Effects of substitutions in a 70-residue minibinder against a DUF86 domain-containing protein

The target was a DUF86 domain-containing protein from Candidatus Woesearchaeota.

Target sequence: MKKVHINDKNANSIIKLAYDIIMGLVRAKMLLDGYHATGQGAHEAEVSYFRLLGLKEADVQFADQLRYFRNGMLYYGTIMDKEYARKVLNFLNDKYPLLKEMTKTKR

Starting binder sequence: MDFSLEFLVKIKEDYFKYQWDLIVKVQDKDVSTSGHGGFHPLSREEVVKELEKQFFFDKEELKKYLKEIE

A model of the two together, with the target as the first chain:
């Protein structure tokens, strides 16, 4: 794999991909639990589900901020920088194993 | 922490495998779809369909991956 560094030109794409991975895991768990959020409020419901999964309030607040900025990128053309992309990747790295395990362990 | 895109590619590849593994486990009844209070509004097949819609992956590449795993 060729190495590509995080920079201001690819920050938005990295943030979007990381957001999709994080929320995809939460959505999968919600679906298995019989909750199917659709429509405009779906992303807010998914962030709130972090709390039901037992994540700390600081993590819930970060996920909600990430949702807010993702909406900014999508609807208002907001351009994020590489420093925020690094924060998002730290969050992904920290939470990814935990979120994966939640779809496996509740069996 | 100093990240490269190599890190993100590794997580994306693991997430692609996770998506497939979860779908297979739901199909094989290895993961519960009893839902909330023992009730799920969707059938197992409908759950698989919704997982496929929610996950970000290429269906054709997914089929190749399955053959290589089996």
């Amino acid at each position: 794999m060729k190495k590509v560094h995080i920079n201001d030109k690819n920050a938005n794409s990295i943030i979007k991909l990381a957001y999709d991975i994080i929320m995809g895991l939460v959505r999968a768990k919600m679906l298995l639990d019989g909750y199917h959020a659709t429509g405009q409020g779906a992303h807010e419901a998914e962030v709130s589900y972090f709390r039901l999964l037992g994540l700390k309030e600081a993590d819930v607040q970060f996920a909600d901020q990430l949702r807010y900025f993702r909406n900014g990128m999508l609807y208002y053309g907001t351009i994020m920088d590489k420093e925020y992309a690094r924060k998002v990747l730290n969050f992904l790295n920290d939470k990814y194993p935990l979120l994966k395990e939640m779809t496996k362990t509740k069996r | 922490m100093d990240f490269s895109l190599e890190f993100l590619v590794k997580i994306k590849e693991d997430y692609f495998k996770y998506q497939w593994d979860l779908i297979v486990k739901v199909q094989d009844k290895d993961v519960s779809t009893s839902g909330h209070g023992g009730f799920h509004p969707l059938s197992r097949e409908e759950v698989v369909k919704e997982l496929e819609k929610q996950f970000f992956f290429d269906k054709e590449e997914l089929k190749k991956y399955l053959k290589e795993i089996e």

All structures and changes in binding were predicted computationally, and none was confirmed by measurement.

Step 1 changed the starting binder, the initial reference, by D to E at position 2, D to P at position 30 and H to F at position 36. As a result, predicted affinity fell sharply. No reliable pose emerged. The two aspartates had only grazed the target, whereas binder H36, in a loop, had shared a backbone hydrogen bond with target D33 and a hydrogen bond with target Y35. Phenylalanine lacks histidine's polar ring atoms, but its effect was not isolated.

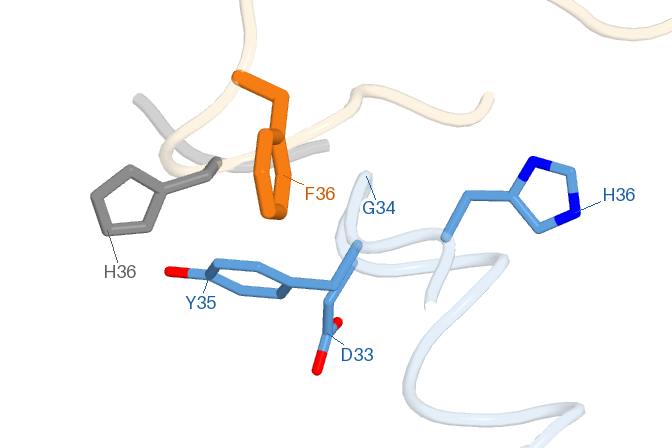
H to F at position 36, overlaid on the earlier pose near target D33, G34 and Y35, with the old side chain gray, the new one orange and target residues blue. Only one of the repeated predictions is pictured each time, with dashes for its possible hydrogen bonds; a bond that most other predictions lack is treated as absent in the text.

For the step 2 variant, K to R at position 25, modelled binding deteriorated greatly. The complex could not be placed with confidence. Binder K25, in the first helix, had made no lasting target contact and the charge was conserved, so the contacts did not explain the result.

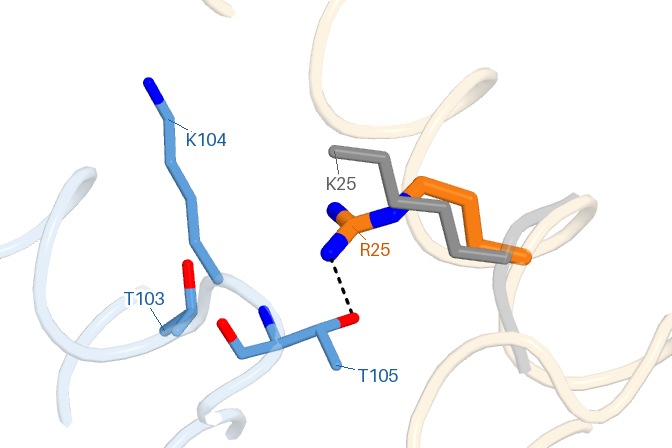
K to R at position 25, with target T103, K104 and T105.

Step 3 combined F to T at position 3, Y to D at position 18 and Q to T at position 54. Due to these substitutions, the computed interaction was undermined. Binder F3 had rested against target I6, L89 and N90, while T3 only brushed I6 and R86. Binder D18 formed a salt bridge with target K100 but gave up the tyrosine's packing on L25 and hydrogen bond to T103. Binder T54 kept contact with target R27 and added G24. The loss of two aromatic rings probably outweighed the gains.

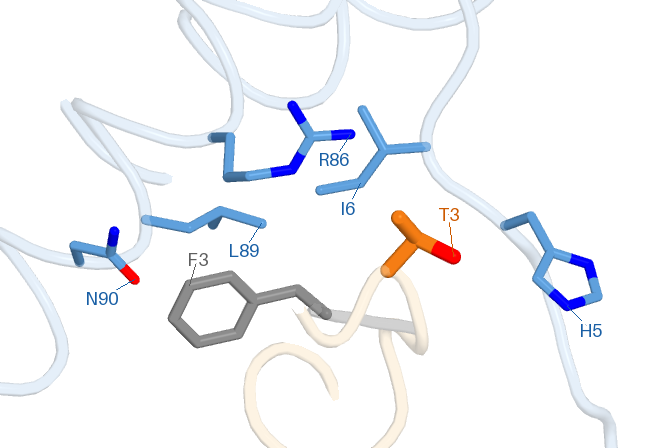
F to T at position 3, with target I6, R86, L89 and N90.

As a result of L to I at position 22 in step 4, predicted affinity dropped steeply. Binder L22, in the first helix, had lain against target L32, and the variant had no dependable pose. Isoleucine is equally hydrophobic but branches closer to the backbone, which may have suited this helical site less well.

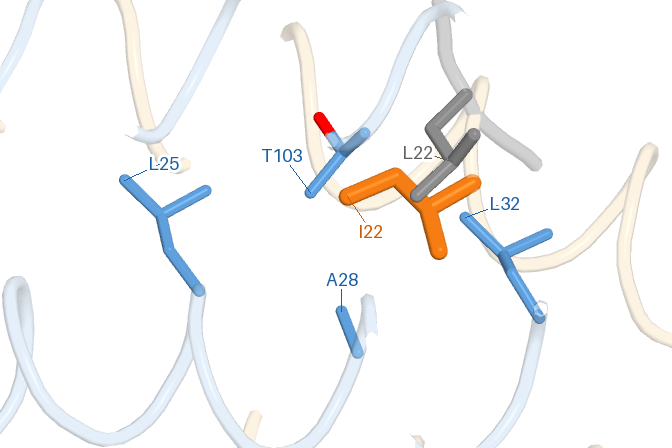
L to I at position 22, with target L25, A28 and L32.

For H to M at position 36, in step 5, modelled binding worsened markedly. The docking became uncertain. Methionine, like the phenylalanine of step 1, is a poor hydrogen-bonding partner, suggesting that the binder needed a polar ring beside target D33 and Y35.

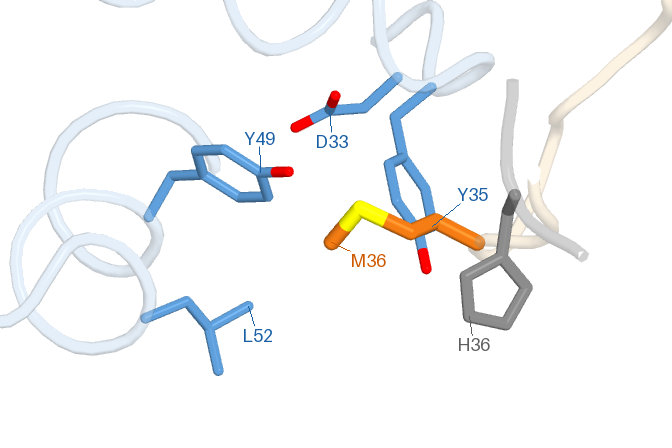
H to M at position 36, overlaid on the earlier pose near target D33 and Y35.

Due to F to T at position 7 in step 6, the predicted interaction was severely weakened. Binder F7, early in the first helix, had leaned on target N93, and the variant gave no trustworthy arrangement. Threonine offers much less surface and favors helices less, either of which could have mattered.

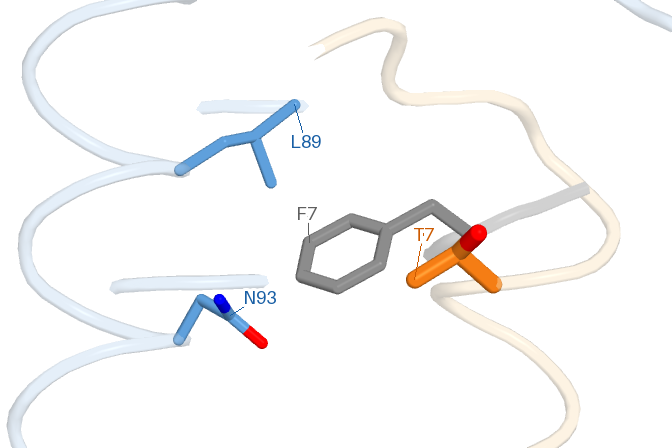
F to T at position 7, with target L89 and N93.

As a result of L to S at position 42 in step 7, computed affinity decreased greatly. No convincing complex formed. Binder L42 had only skimmed target L31 and H36, too little to account for the loss, although it may have supported the binder's own loop.

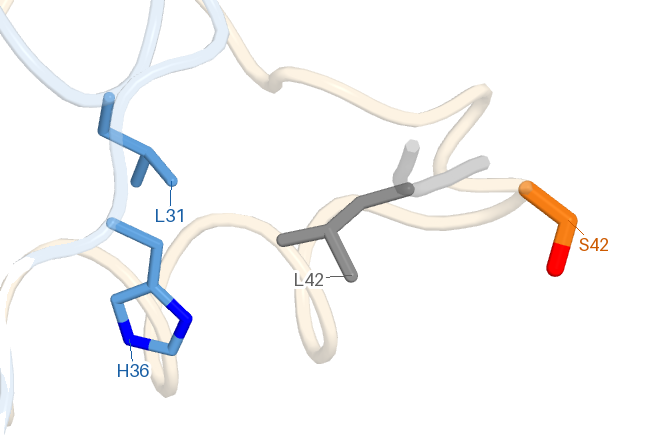
L to S at position 42, overlaid on the earlier pose near target L31 and H36.

For the step 8 variant, Y to L at position 65, modelled binding improved greatly. Binder Y65, in the second helix, had held no consistent target contact, whereas L65 settled against target S13 and L17. The smaller, nonpolar side chain probably fitted this helical surface better. Elsewhere, binder S32 gained a backbone hydrogen bond with target K106, while binder Y18 and E50 stopped packing against target K100 and H36, respectively. This variant became the reference.

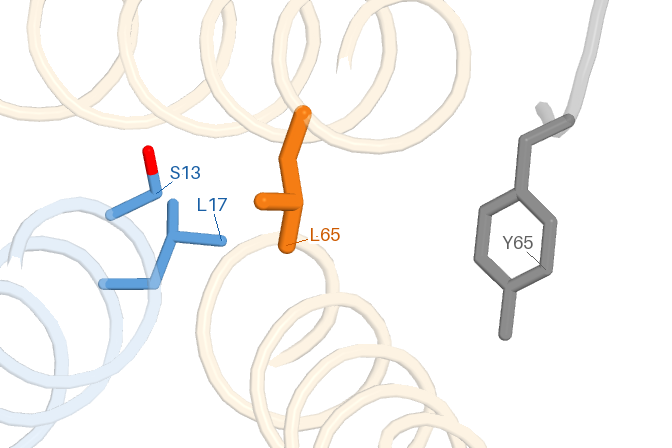
Y to L at position 65, with the old binder overlaid on the new pose near target S13 and L17.

Due to Q to R at position 54 in step 9, the computed interaction was badly undermined. In the reference, binder Q54 hydrogen-bonded to target R27 from the second helix. The variant had no reliable pose, plausibly because it set one positive charge against another.

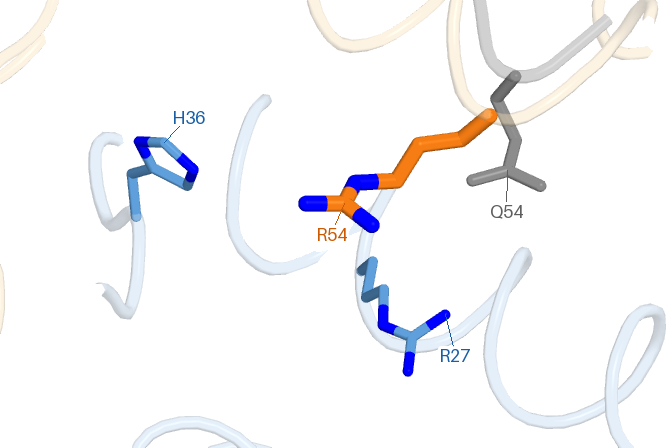
Q to R at position 54, with target R27 and H36.

As a result of E to F at position 50 in step 10, predicted affinity fell sharply. Binder E50, one helical turn from Q54, had contacted target L31, and the variant could not be positioned confidently. Although phenylalanine might seem a good partner for leucine, its rigid ring may have crowded the site.

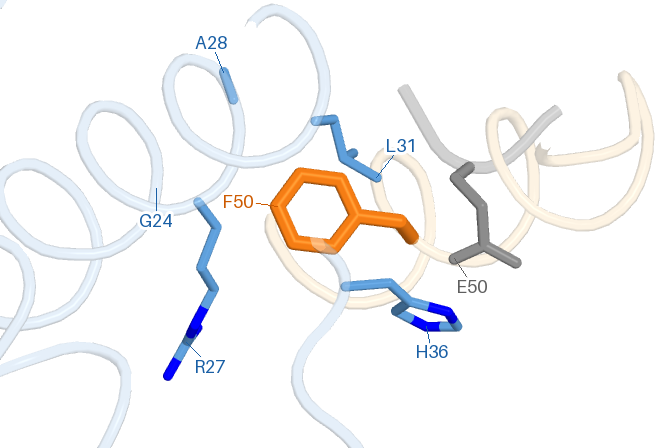
E to F at position 50, with target R27, A28, L31 and H36.

For P to F at position 41, in step 11, modelled binding deteriorated substantially. The pose was left undefined. Binder P41 had sat against G34 in a target loop, and proline's compact shape and restricted backbone probably helped the two loops meet.

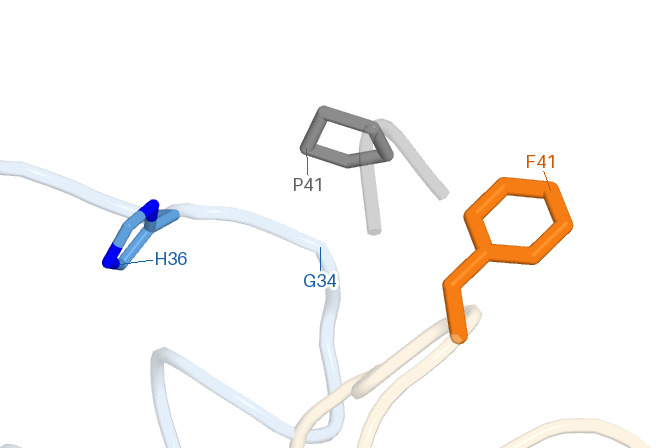
P to F at position 41, overlaid on the earlier pose near target G34 and H36.

Step 12 introduced M to T at position 1, D to Y at position 2 and D to M at position 14. Due to these substitutions, the predicted interaction was greatly weakened. No dependable complex remained. Binder M1 had been marginal, but D2 had hydrogen-bonded to target H5, and D14 had made a hydrogen bond to target Y96 and a salt bridge with K100. Removing the two carboxylates was a likely cause, though neither was tested alone.

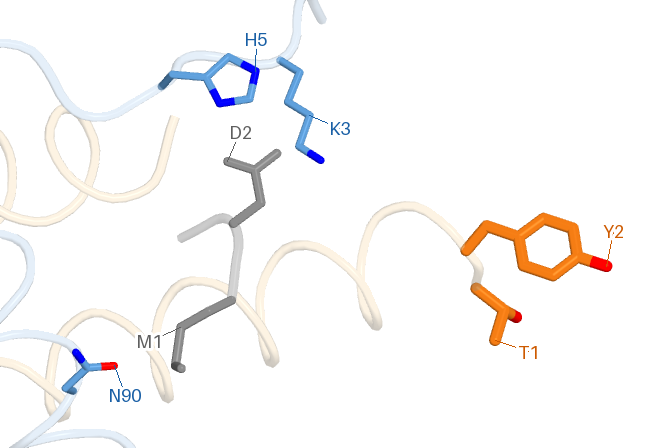
D to Y at position 2 and M to T at position 1, overlaid on the earlier pose near target K3, H5 and N90.

Step 13 made three substitutions: E to I at position 6, F to E at position 7 and V to E at position 31. As a result, computed affinity dropped steeply. The variant lacked a credible pose. Binder E6 had contacted target K3 and hydrogen-bonded to the V4 backbone, F7 had covered target N93, and V31 had touched target L32 and T105. Each substitution swapped polar and nonpolar character, so any could have contributed.

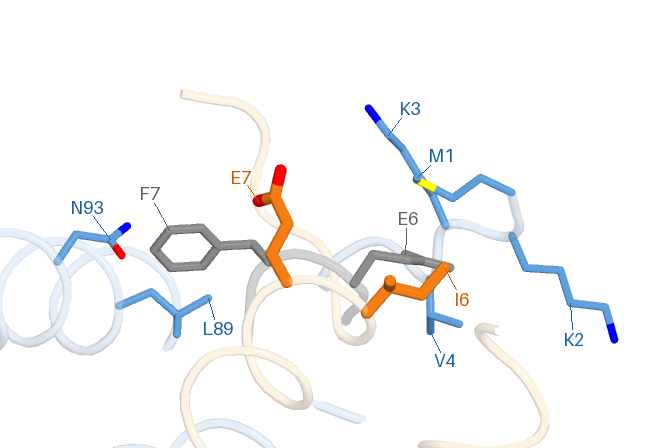
E to I at position 6 and F to E at position 7, with target K3, V4, L89 and N93.

The step 14 variant carried F to Y at position 3, F to W at position 7 and K to R at position 25. Its modelled binding improved. Binder Y3 retained the packing against target L89, N90 and N93 and added a hydrogen bond to N90. Binder W7 extended from target N93 to L89 and L92, while binder I11 lost contact with L92 and Q54 lost its hydrogen bond to R27. The larger aromatics probably covered this partly polar target helix more fully, but neither was isolated. Binder R25 only grazed target K104 and had fared badly alone in step 2, so its contribution was unclear. All three substitutions passed into the new reference.

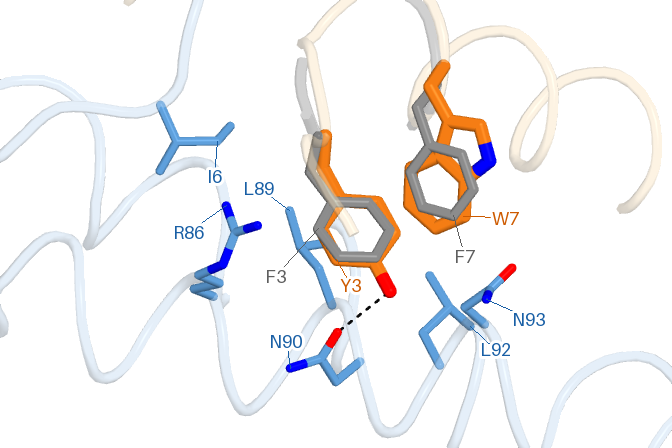
F to Y at position 3 and F to W at position 7, with target L89, N90, L92 and N93.

Step 15 combined S to T at position 4, L to I at position 22 and Q to R at position 54. Due to these substitutions, the computed interaction was severely undermined. The contact at binder position 4 moved from target K3 to H5, and I22 still met target L32. Binder R54 hydrogen-bonded to the target D20 backbone but lay close to the like-charged R27, consistent with the repulsion inferred in step 9. Both I22 and R54 had already been unfavorable alone.

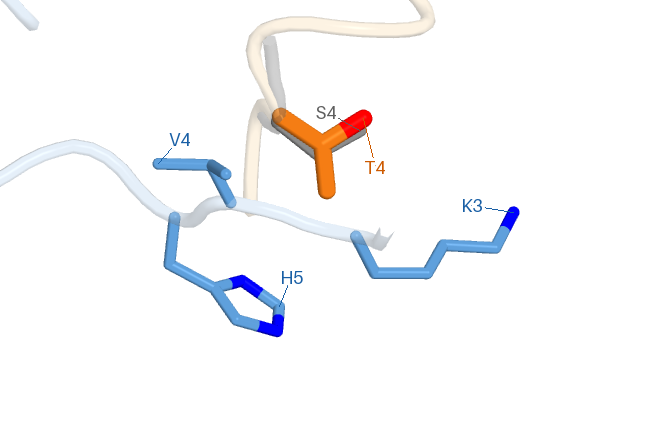
S to T at position 4, with target K3, V4 and H5.

Step 16 introduced Y to F at position 15, S to R at position 34 and G to S at position 35. As a result, predicted affinity decreased. Binder F15 preserved the tyrosine's contacts with target I21, G24, L25 and Y96. Binder R34 gained a backbone hydrogen bond with target L32 and contact with D33, while S35 lost the glycine's faint contacts. Nearby, binder H36 and H40 lost their hydrogen bonds to the backbone of target D33 and L31, respectively, suggesting that a rearranged loop was responsible.

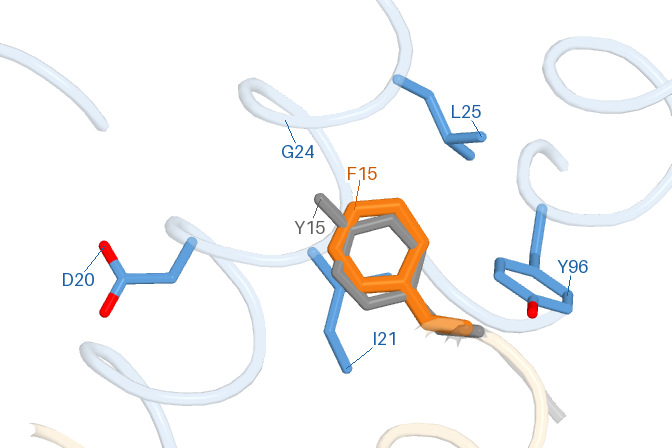
Y to F at position 15, with target I21, G24, L25 and Y96.

The step 17 variant carried S to T at position 4, L to I at position 22 and E to R at position 61. Its modelled binding deteriorated greatly. No pose could be assigned reliably. Binder E61 had formed a salt bridge with target K16, which arginine would be expected to repel. However, I22 could have sufficed to explain the loss, and T4 was never tested without it.

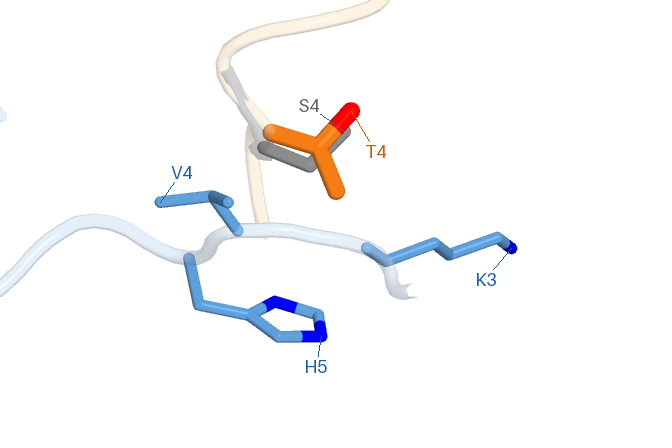
S to T at position 4, with target K3, V4 and H5.

Due to Y to A at position 3 in step 18, the predicted interaction was heavily undermined. Binder A3 only brushed target I6, L89 and N90, without the tyrosine's packing or hydrogen bond. The pose shifted, binder L5 lost its backbone hydrogen bond with target V4, and W7 left target L89. New contacts, including binder L5 with target I14, did not compensate. The ring at position 3 therefore appeared to anchor this end of the binder.

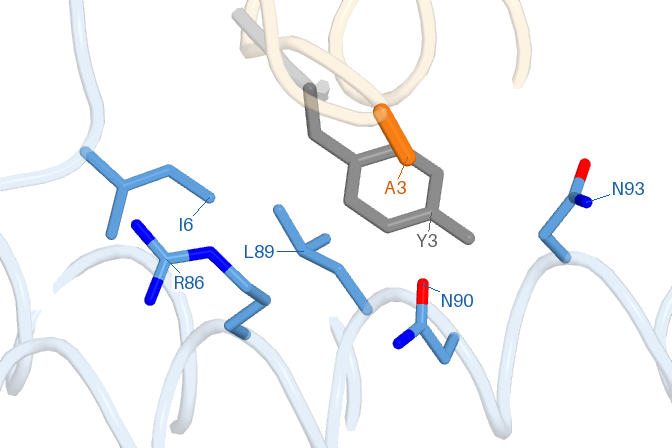
Y to A at position 3, with target I6, L89, N90 and N93.

The best design was the step 14 variant, which carried Y3, W7, R25 and L65. It had a confidently modelled interface and was predicted to bind far better than the starting binder.

Final binder sequence: MDYSLEWLVKIKEDYFKYQWDLIVRVQDKDVSTSGHGGFHPLSREEVVKELEKQFFFDKEELKKLLKEIE

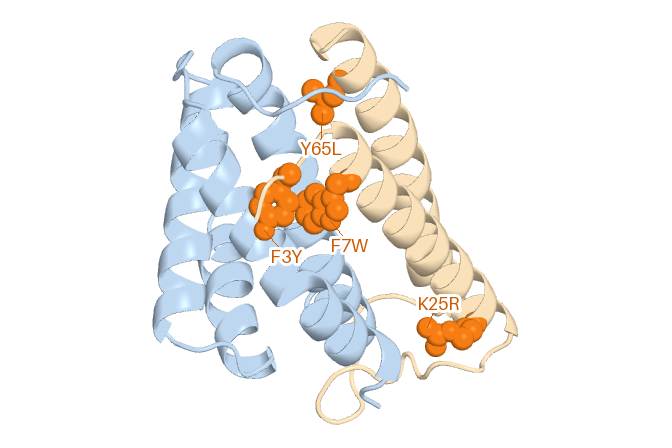
The final complex, with the target pale blue, the binder pale orange and side chains that differ from the start as orange spheres.

For this target, the predictions favored large aromatics at binder positions 3 and 7, against target L89, N90, L92 and N93, and leucine at position 65, against target S13 and L17, the only substitution that helped on its own. Along the binder's first helix, the favored designs kept an acid at position 14 for target Y96 and K100, aromatics at 15 and 18 around target L25, and leucine at 22 for target L32. In the binder loop, they kept H36, H40, P41 and L42 against target residues 31 to 36. In the second helix, they kept glutamate at 50 beside target L31 and at 61 opposite target K16.

The predictions disfavored small side chains at binder positions 3 and 7, isoleucine at 22, nonpolar replacements at 36, serine at 42 and phenylalanine at 41 or 50. They also argued against positive charge at binder position 54, near target R27, and less certainly at 61, near target K16.